# Redesigning a minibinder for MobC, residue by residue

The starting design is a three-helix minibinder of 69 residues that rests its second and third helices against helices of its target, the bacterial plasmid mobilization relaxosome protein MobC.

Target sequence: MEKRTREIKIRLTDSEHQRLIDRCDRTHLAEWLRQLGLGEHTSRKRRLPDVAPELLRQVSGIGNNLNQIARRLNQLDGLNPTDRVSLLAVLNSLDRNLSELLEQHRDR

Starting design: PSPVERRLERMVKELREAKREAIRTGSKKALLRFLKIAKDILRLAGEAGNAKAILETVEIMQAFIEAIN

In silico complex, binder last:
């Protein structure tokens, strides 16, 4: 058994720190960074063991709505009326999907 | 920033915390809380025309979905 006794300090901007946290697929950021740096990182499914597979599929199924919203926001050169209407339509669709999902699976 | 913008900033911070909690616990309750907060942000940010909060929330949700697949 080999203990880890060495450490490094990495300075980050707030934006860099948040982006790393958002991308991290491990419990601890340091573990994830170490695995990436050593070329040992294997992407693994994170599981929600207390969540029924149907609920997980429904959550994954909103990915298309999210992609549509992101594409429209990245294409916008501001929120002119035409682009705003298009964005609101996709947002309303997502809001309906989330509302239905939450109601179907409401935790009492 | 305006009162609505301050509220959206707090809610986005809460969304990031809810994401970490759902991943940490693996619980249905934590997942549903995460989704509820995300829905509330998107509704408020959409009504306010706050593109930044919409994009941040979408990106957090996309990262969450990737993490659980």
């Amino acid at each position: 058994m080999e203990k880890r006794t060495r450490e490094i300090k990495i300075r980050l901007t707030d934006s860099e720190h948040q982006r790393l946290i958002d991308r991290c697929d491990r419990t601890h950021l340091a573990e994830w960074l170490r695995q990436l740096g050593l070329g040992e990182h294997t992407s693994r499914k994170r599981r929600l063991p207390d969540v029924a597979p149907e609920l997980l599929r429904q959550v994954s199924g909103i990915g298309n709505n999210l992609n549509q919203i992101a594409r429209r926001l990245n294409q916008l050169d501001g929120l002119n009326p035409t682009d705003r209407v298009s964005l609101l339509a996709v947002l309303n669709s997502l809001d309906r999907n989330l509302s239905e999902l939450l109601e179907q699976h409401r935790d009492r | 920033p305006s009162p609505v913008e301050r509220r959206l900033e707090r809610m986005v911070k809460e969304l990031r915390e809810a994401k970490r909690e759902a991943i940490r616990t693996g619980s249905k309750k934590a997942l549903l809380r995460f989704l509820k907060i995300a829905k509330d942000i998107l509704r408020l940010a959409g009504e306010a025309g706050n593109a930044k909060a919409i994009l941040e929330t979408v990106e957090i949700m996309q990262a969450f979905i990737e993490a659980i697949n």

Binder residues such as Leu31, Ile54, Val58 and Met61 meet a leucine-rich target surface, while binder Arg16 and Arg43 form salt bridges with target Asp22 and Asp95, respectively. The binder's tail lies beside a target loop carrying Lys45, Arg46, Arg47 and Leu48.

All structures here are computed models, and all binding outcomes are predictions rather than measurements. Each step makes one replacement in the template, meaning the best design so far.

## Asparagine 69 to tryptophan

Problem: Is this replacement predicted to enhance affinity, reduce it or leave it alone?

Solution: Predicted affinity drops, so the template stays. Asn69, the binder's last residue, hydrogen-bonds to target Ser60. The tryptophan variant cannot be placed reliably on the target, so its contacts offer no explanation.

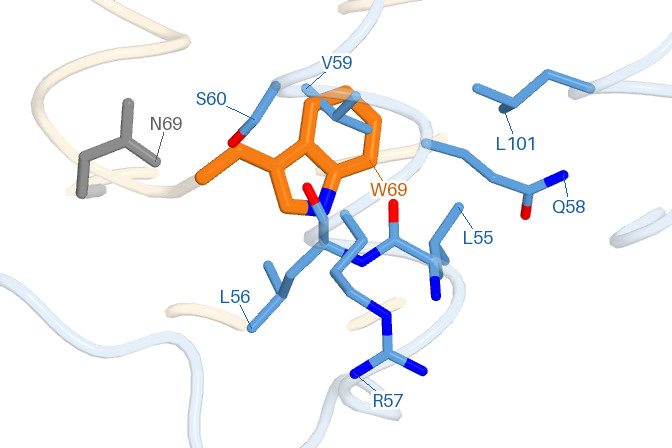
Asparagine 69 (gray) to tryptophan (orange), overlaid on the template's pose, with target residues including Val59 and Ser60 in blue. In every panel, a dashed line is a polar contact in that particular model; the text counts only contacts that most of the models share.

## Isoleucine 23 to leucine

Problem: Does leucine here do anything to predicted binding?

Solution: Yes, it strengthens it in the model, and this variant becomes the template. Ile23, in the binder's first helix, only grazes target Arg46, and Leu23 makes no consistent target contact at this step. The contacts leave the gain unexplained.

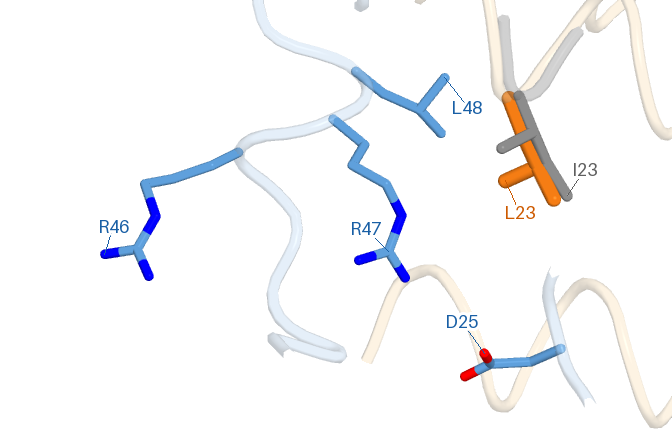
Isoleucine 23 to leucine, with target Asp25, Arg46, Arg47 and Leu48.

## Alanine 22 to valine

Problem: Is valine here bad news for binding?

Solution: No, good news: predicted binding rises, and Val22 joins the template. In the first helix, alanine scarcely reaches target Leu48, whereas valine nestles against it. The two extra carbons probably help bury this hydrophobic loop residue.

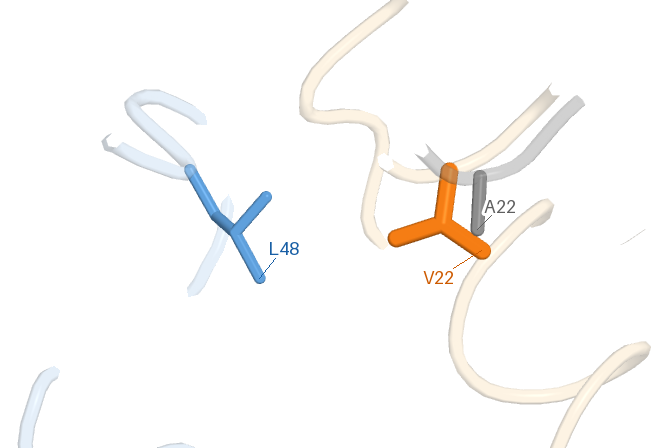
Alanine 22 to valine, beside target Leu48.

## Asparagine 69 to aspartate

Problem: Would this variant bind less well than the template?

Solution: No, it is predicted to bind better, and Asp69 is kept. Asparagine hydrogen-bonds to target Ser60 and, through its backbone, Lys45. Aspartate instead rests against target Lys45, makes a backbone hydrogen bond with Arg46 and forms a salt bridge with Arg47. Binder Glu66 also gains a salt bridge to target Lys45. Negative charge appears to suit this basic loop.

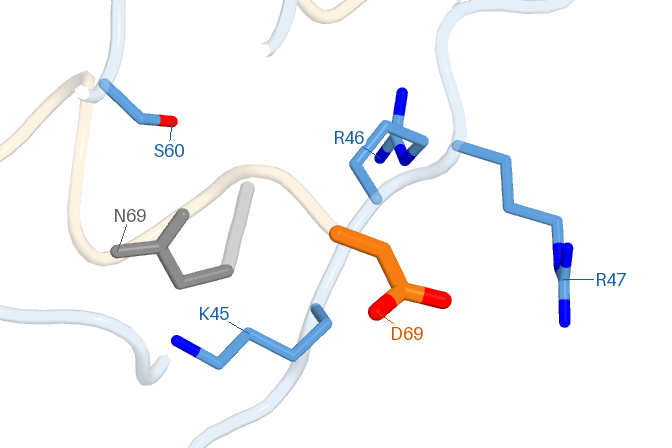
Asparagine 69 to aspartate, with target Lys45, Arg46, Arg47 and Ser60.

## Lysine 28 to glutamine

Problem: Is this replacement affinity-enhancing, affinity-reducing or neutral?

Solution: Neutral, by prediction, so the template keeps Lys28. This second-helix lysine touches target His105 and hydrogen-bonds to its backbone. Glutamine turns to target Val51, Leu55 and the backbone of Ala52. Binder Leu32 and Leu35 gain contacts while Val22, Gly26 and Leu31 lose some, so the changes may cancel.

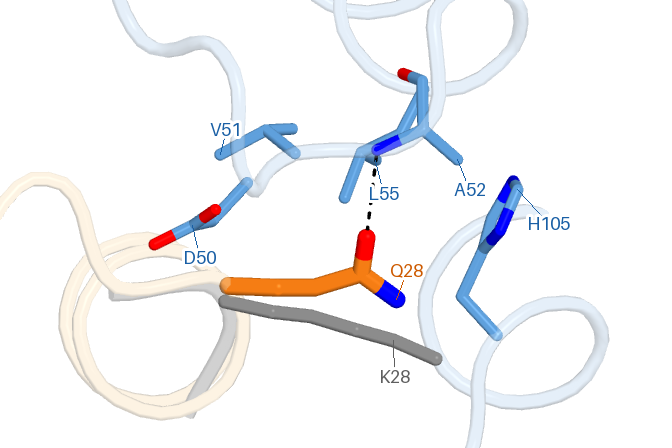
Lysine 28 to glutamine, with target Val51, Ala52, Leu55 and His105.

## Isoleucine 68 to histidine

Problem: Does histidine here change binding at all?

Solution: Yes, it greatly weakens predicted binding and is discarded. Ile68, in the binder's tail, sits against target Leu48, while the histidine variant finds no dependable placement. A polar ring is plausibly a poor substitute at this hydrophobic contact.

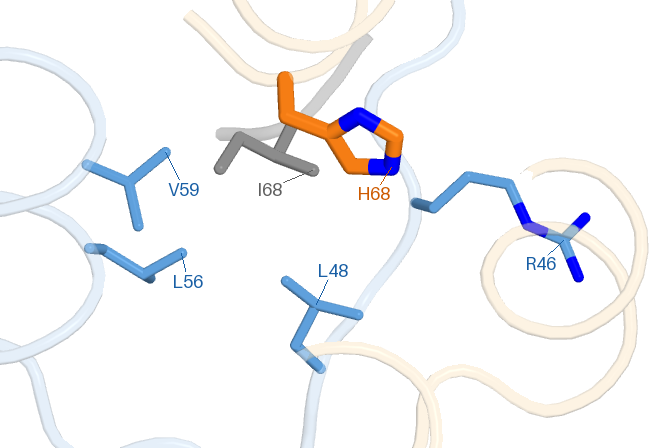
Isoleucine 68 to histidine, with target Arg46, Leu48, Leu56 and Val59.

## Isoleucine 68 to proline

Problem: Is proline here bad news for binding?

Solution: Yes, predicted binding suffers badly, and Ile68 stays. Proline gives up target Leu48 and only brushes Asn64. Binder Val22 and Leu23 also lose their hold on the target loop, although Lys19 and Lys28 gain contacts elsewhere. Proline's constrained backbone may redirect the tail and shift how the binder sits.

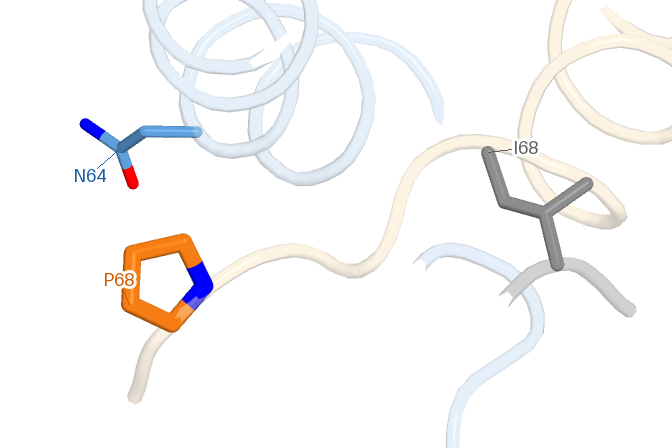
Isoleucine 68 to proline near target Asn64, with the template overlaid on the new pose.

## Alanine 51 to phenylalanine

Problem: Would this variant bind less well than the template?

Solution: No, it is expected to bind about as well, and the template is unchanged. Ala51, in the third helix, hardly reaches target Leu73, while phenylalanine lies against target Leu73, Leu79 and Leu87. The added contact brings no clear benefit, for reasons the model leaves open.

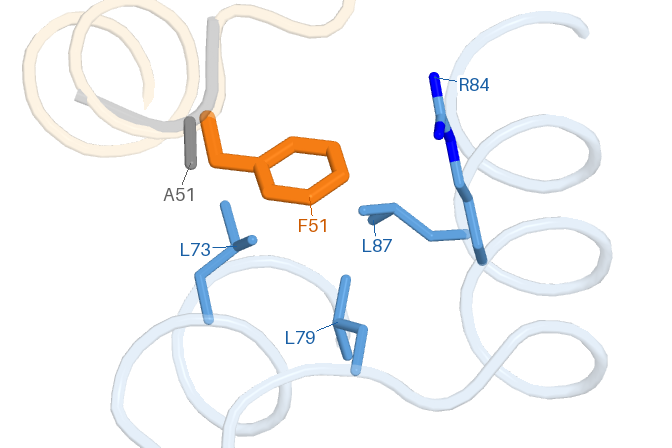
Alanine 51 to phenylalanine, with target Leu73, Leu79, Arg84 and Leu87.

## Isoleucine 68 to valine

Problem: Does this replacement enhance, reduce or preserve affinity?

Solution: It roughly preserves predicted affinity, and the template keeps isoleucine. Valine retains the contact with target Leu48 and adds Leu56, while binder Leu31 loses target Val59. A smaller branched hydrophobic residue seems able to do the same job.

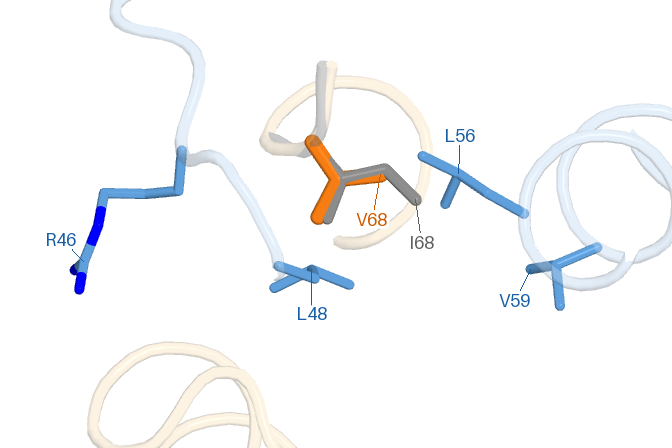
Isoleucine 68 to valine, with target Arg46, Leu48, Leu56 and Val59.

## Aspartate 69 to glutamine

Problem: Does glutamine here have any effect on binding?

Solution: Yes, it weakens predicted binding, so Asp69 stays. Glutamine hydrogen-bonds to target Lys45 and Ser60, much as asparagine does, but loses the Arg47 salt bridge and the Arg46 backbone bond. Binder Ile60 also parts from target Asp22. This supports the idea that the tail benefits from negative charge.

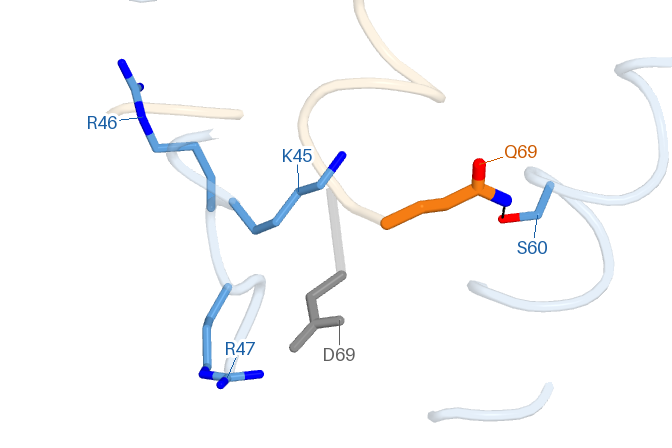
Aspartate 69 to glutamine, with target Lys45, Arg46, Arg47 and Ser60.

## Lysine 19 to glutamate

Problem: Is glutamate here bad news for binding?

Solution: Yes, computed binding suffers, and the replacement is dropped. Lys19, in the first helix, hydrogen-bonds to the backbone of target Asp22. Glutamate holds no lasting contact, and binder Arg16 loses both target Gln18 and its salt bridge to Asp22. Repulsion between the two acidic side chains is a likely cause.

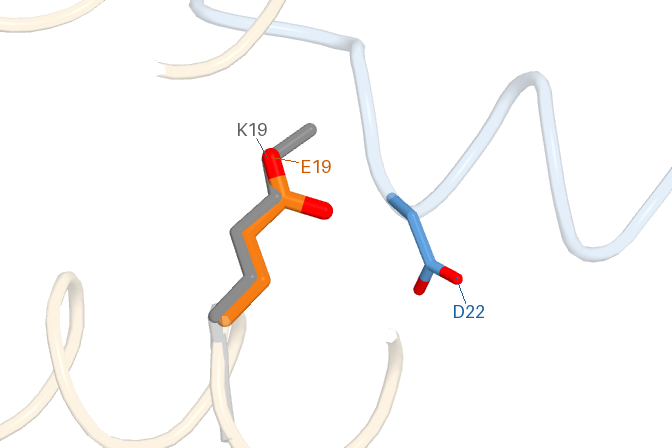
Lysine 19 to glutamate, beside target Asp22.

## Lysine 39 to tyrosine

Problem: Would this variant bind less well than the template?

Solution: Yes, far less well by prediction, so Lys39 remains. From the second helix, lysine lies along target Leu98, forms a salt bridge with Asp95 and hydrogen-bonds to Ser99. Tyrosine touches these residues and Leu102 but makes neither polar bond, which probably contributes to the drop. Among other shifts, binder Lys28 leaves target His105 for Leu55.

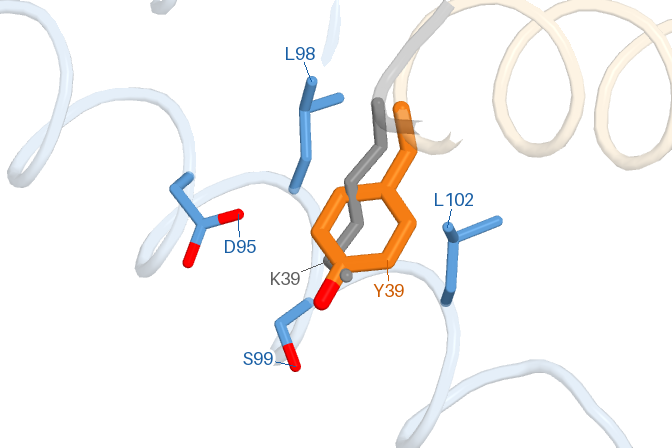
Lysine 39 to tyrosine, with target Asp95, Leu98, Ser99 and Leu102.

## Lysine 28 to asparagine

Problem: Does this replacement count as enhancing, reducing or neutral for affinity?

Solution: It is predicted to be neutral and is not adopted. Like glutamine, asparagine trades target His105 for Val51 and the backbone of Ala52. Binder Leu32 and Leu35 gain contacts as Val22, Leu31 and Lys39 lose some. The position appears to have two comparable ways to engage.

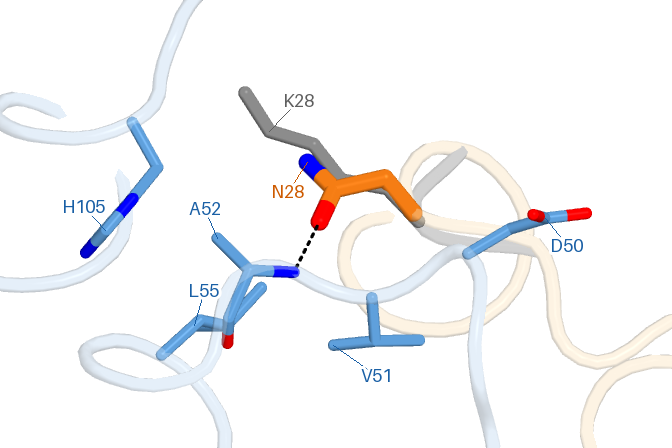
Lysine 28 to asparagine, with target Val51, Ala52 and His105.

## Isoleucine 54 to tryptophan

Problem: Does tryptophan here do anything to binding?

Solution: Yes, it sharply weakens modelled binding, and the template stands. Ile54, in the third helix, fits against target Leu73 and Leu91. Tryptophan keeps only Leu91, and binder Ile65 loses target Ser60. The large ring may be too bulky to let the helices sit snugly together.

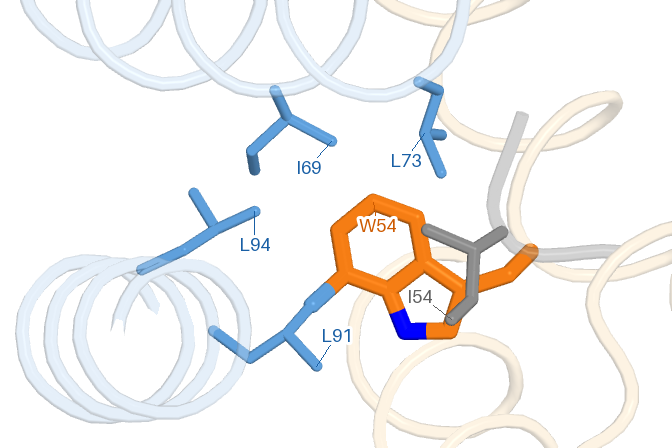
Isoleucine 54 to tryptophan, with target Ile69, Leu73, Leu91 and Leu94.

## Methionine 61 to isoleucine

Problem: Is isoleucine here bad news for binding?

Solution: Yes, predicted binding falls, so Met61 stays. From the third helix, methionine spans target Leu66 and Leu98, while isoleucine reaches only Leu66. Binder Leu31, Leu55 and Ile60 also lose contacts, though Leu35 gains target Val59. Methionine's length and flexibility seem to matter here.

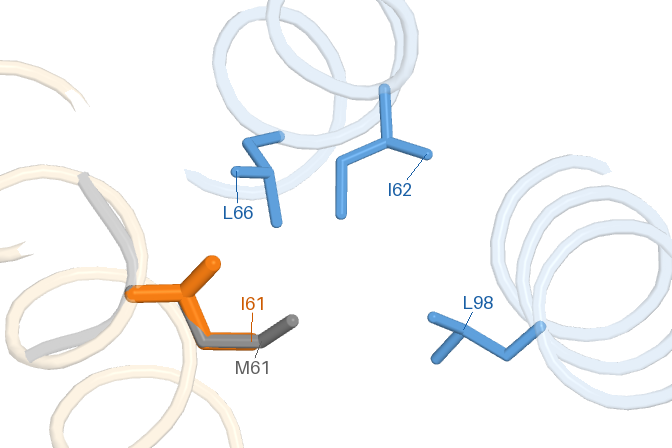
Methionine 61 to isoleucine, with target Ile62, Leu66 and Leu98.

## Lysine 39 to leucine

Problem: Would this variant bind less well than the template?

Solution: Yes, it is predicted to bind far less well and is set aside. The model cannot settle on how the variant docks. Leucine cannot reproduce lysine's bonds to target Asp95 and Ser99, which suggests, as tyrosine does, that those bonds matter.

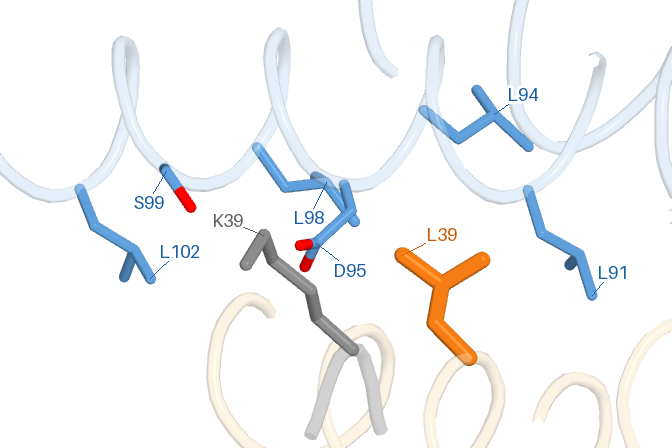
Lysine 39 to leucine, with target Asp95, Leu98, Ser99 and Leu102.

## Arginine 43 to lysine

Problem: Is this replacement affinity-enhancing, affinity-reducing or neutral?

Solution: Neutral in the prediction, and the template keeps Arg43. This second-helix arginine forms a salt bridge with target Asp95, which lysine only skims. The bridge may be dispensable because binder Lys39 already pairs with the same aspartate.

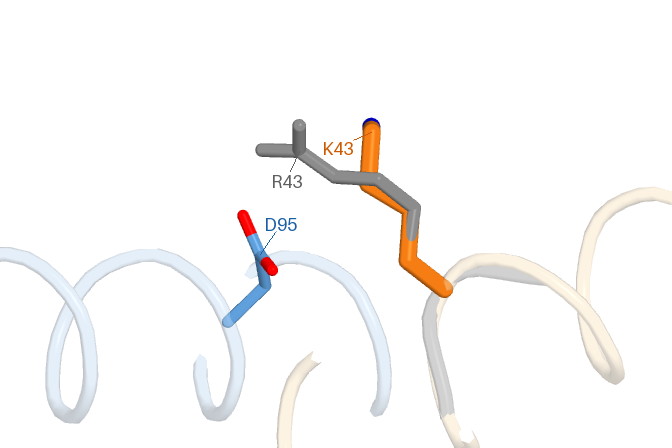
Arginine 43 to lysine, beside target Asp95.

## What MobC wants from a binder

The best design carries isoleucine 23 to leucine, alanine 22 to valine and asparagine 69 to aspartate. It is predicted to bind far better than the start, with a confidently modelled interface.

Final design: PSPVERRLERMVKELREAKREVLRTGSKKALLRFLKIAKDILRLAGEAGNAKAILETVEIMQAFIEAID

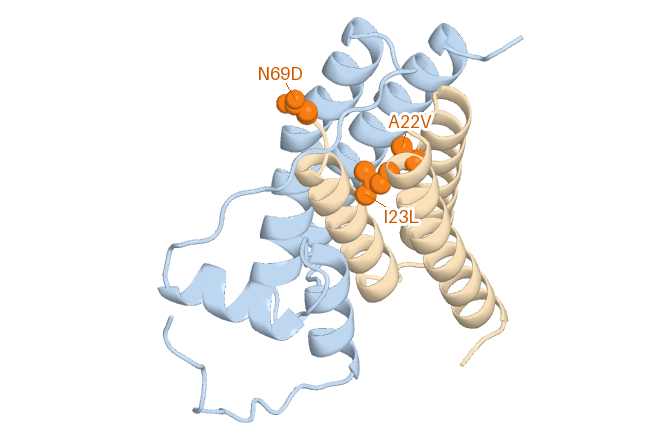
The final complex, with the target in pale blue, the binder in pale orange and the replaced side chains as orange spheres.

Against the target's helices, the predictions favor a closely fitted hydrophobic face that includes binder Leu31, Leu42, Ile54, Val58, Met61 and Ile65. Shape appears to matter: avoid tryptophan at 54, and keep methionine's reach at 61.

At the target's basic loop, they favor binder Val22 and either isoleucine or valine at 68 against target Leu48, plus a negatively charged Asp69. They also prefer binder Leu23, which in the final model touches target Arg46 and hydrogen-bonds to it through the backbone. Histidine or proline at 68 and the uncharged residues tried at 69 fare worse.

Near target Asp22 and Asp95, the predictions favor lysine at binder positions 19 and 39. They disfavor reversing the charge at 19 and, more strongly, putting tyrosine or leucine at 39. Binder positions 28, 43 and 51 tolerate the replacements tried, without a clear predicted gain.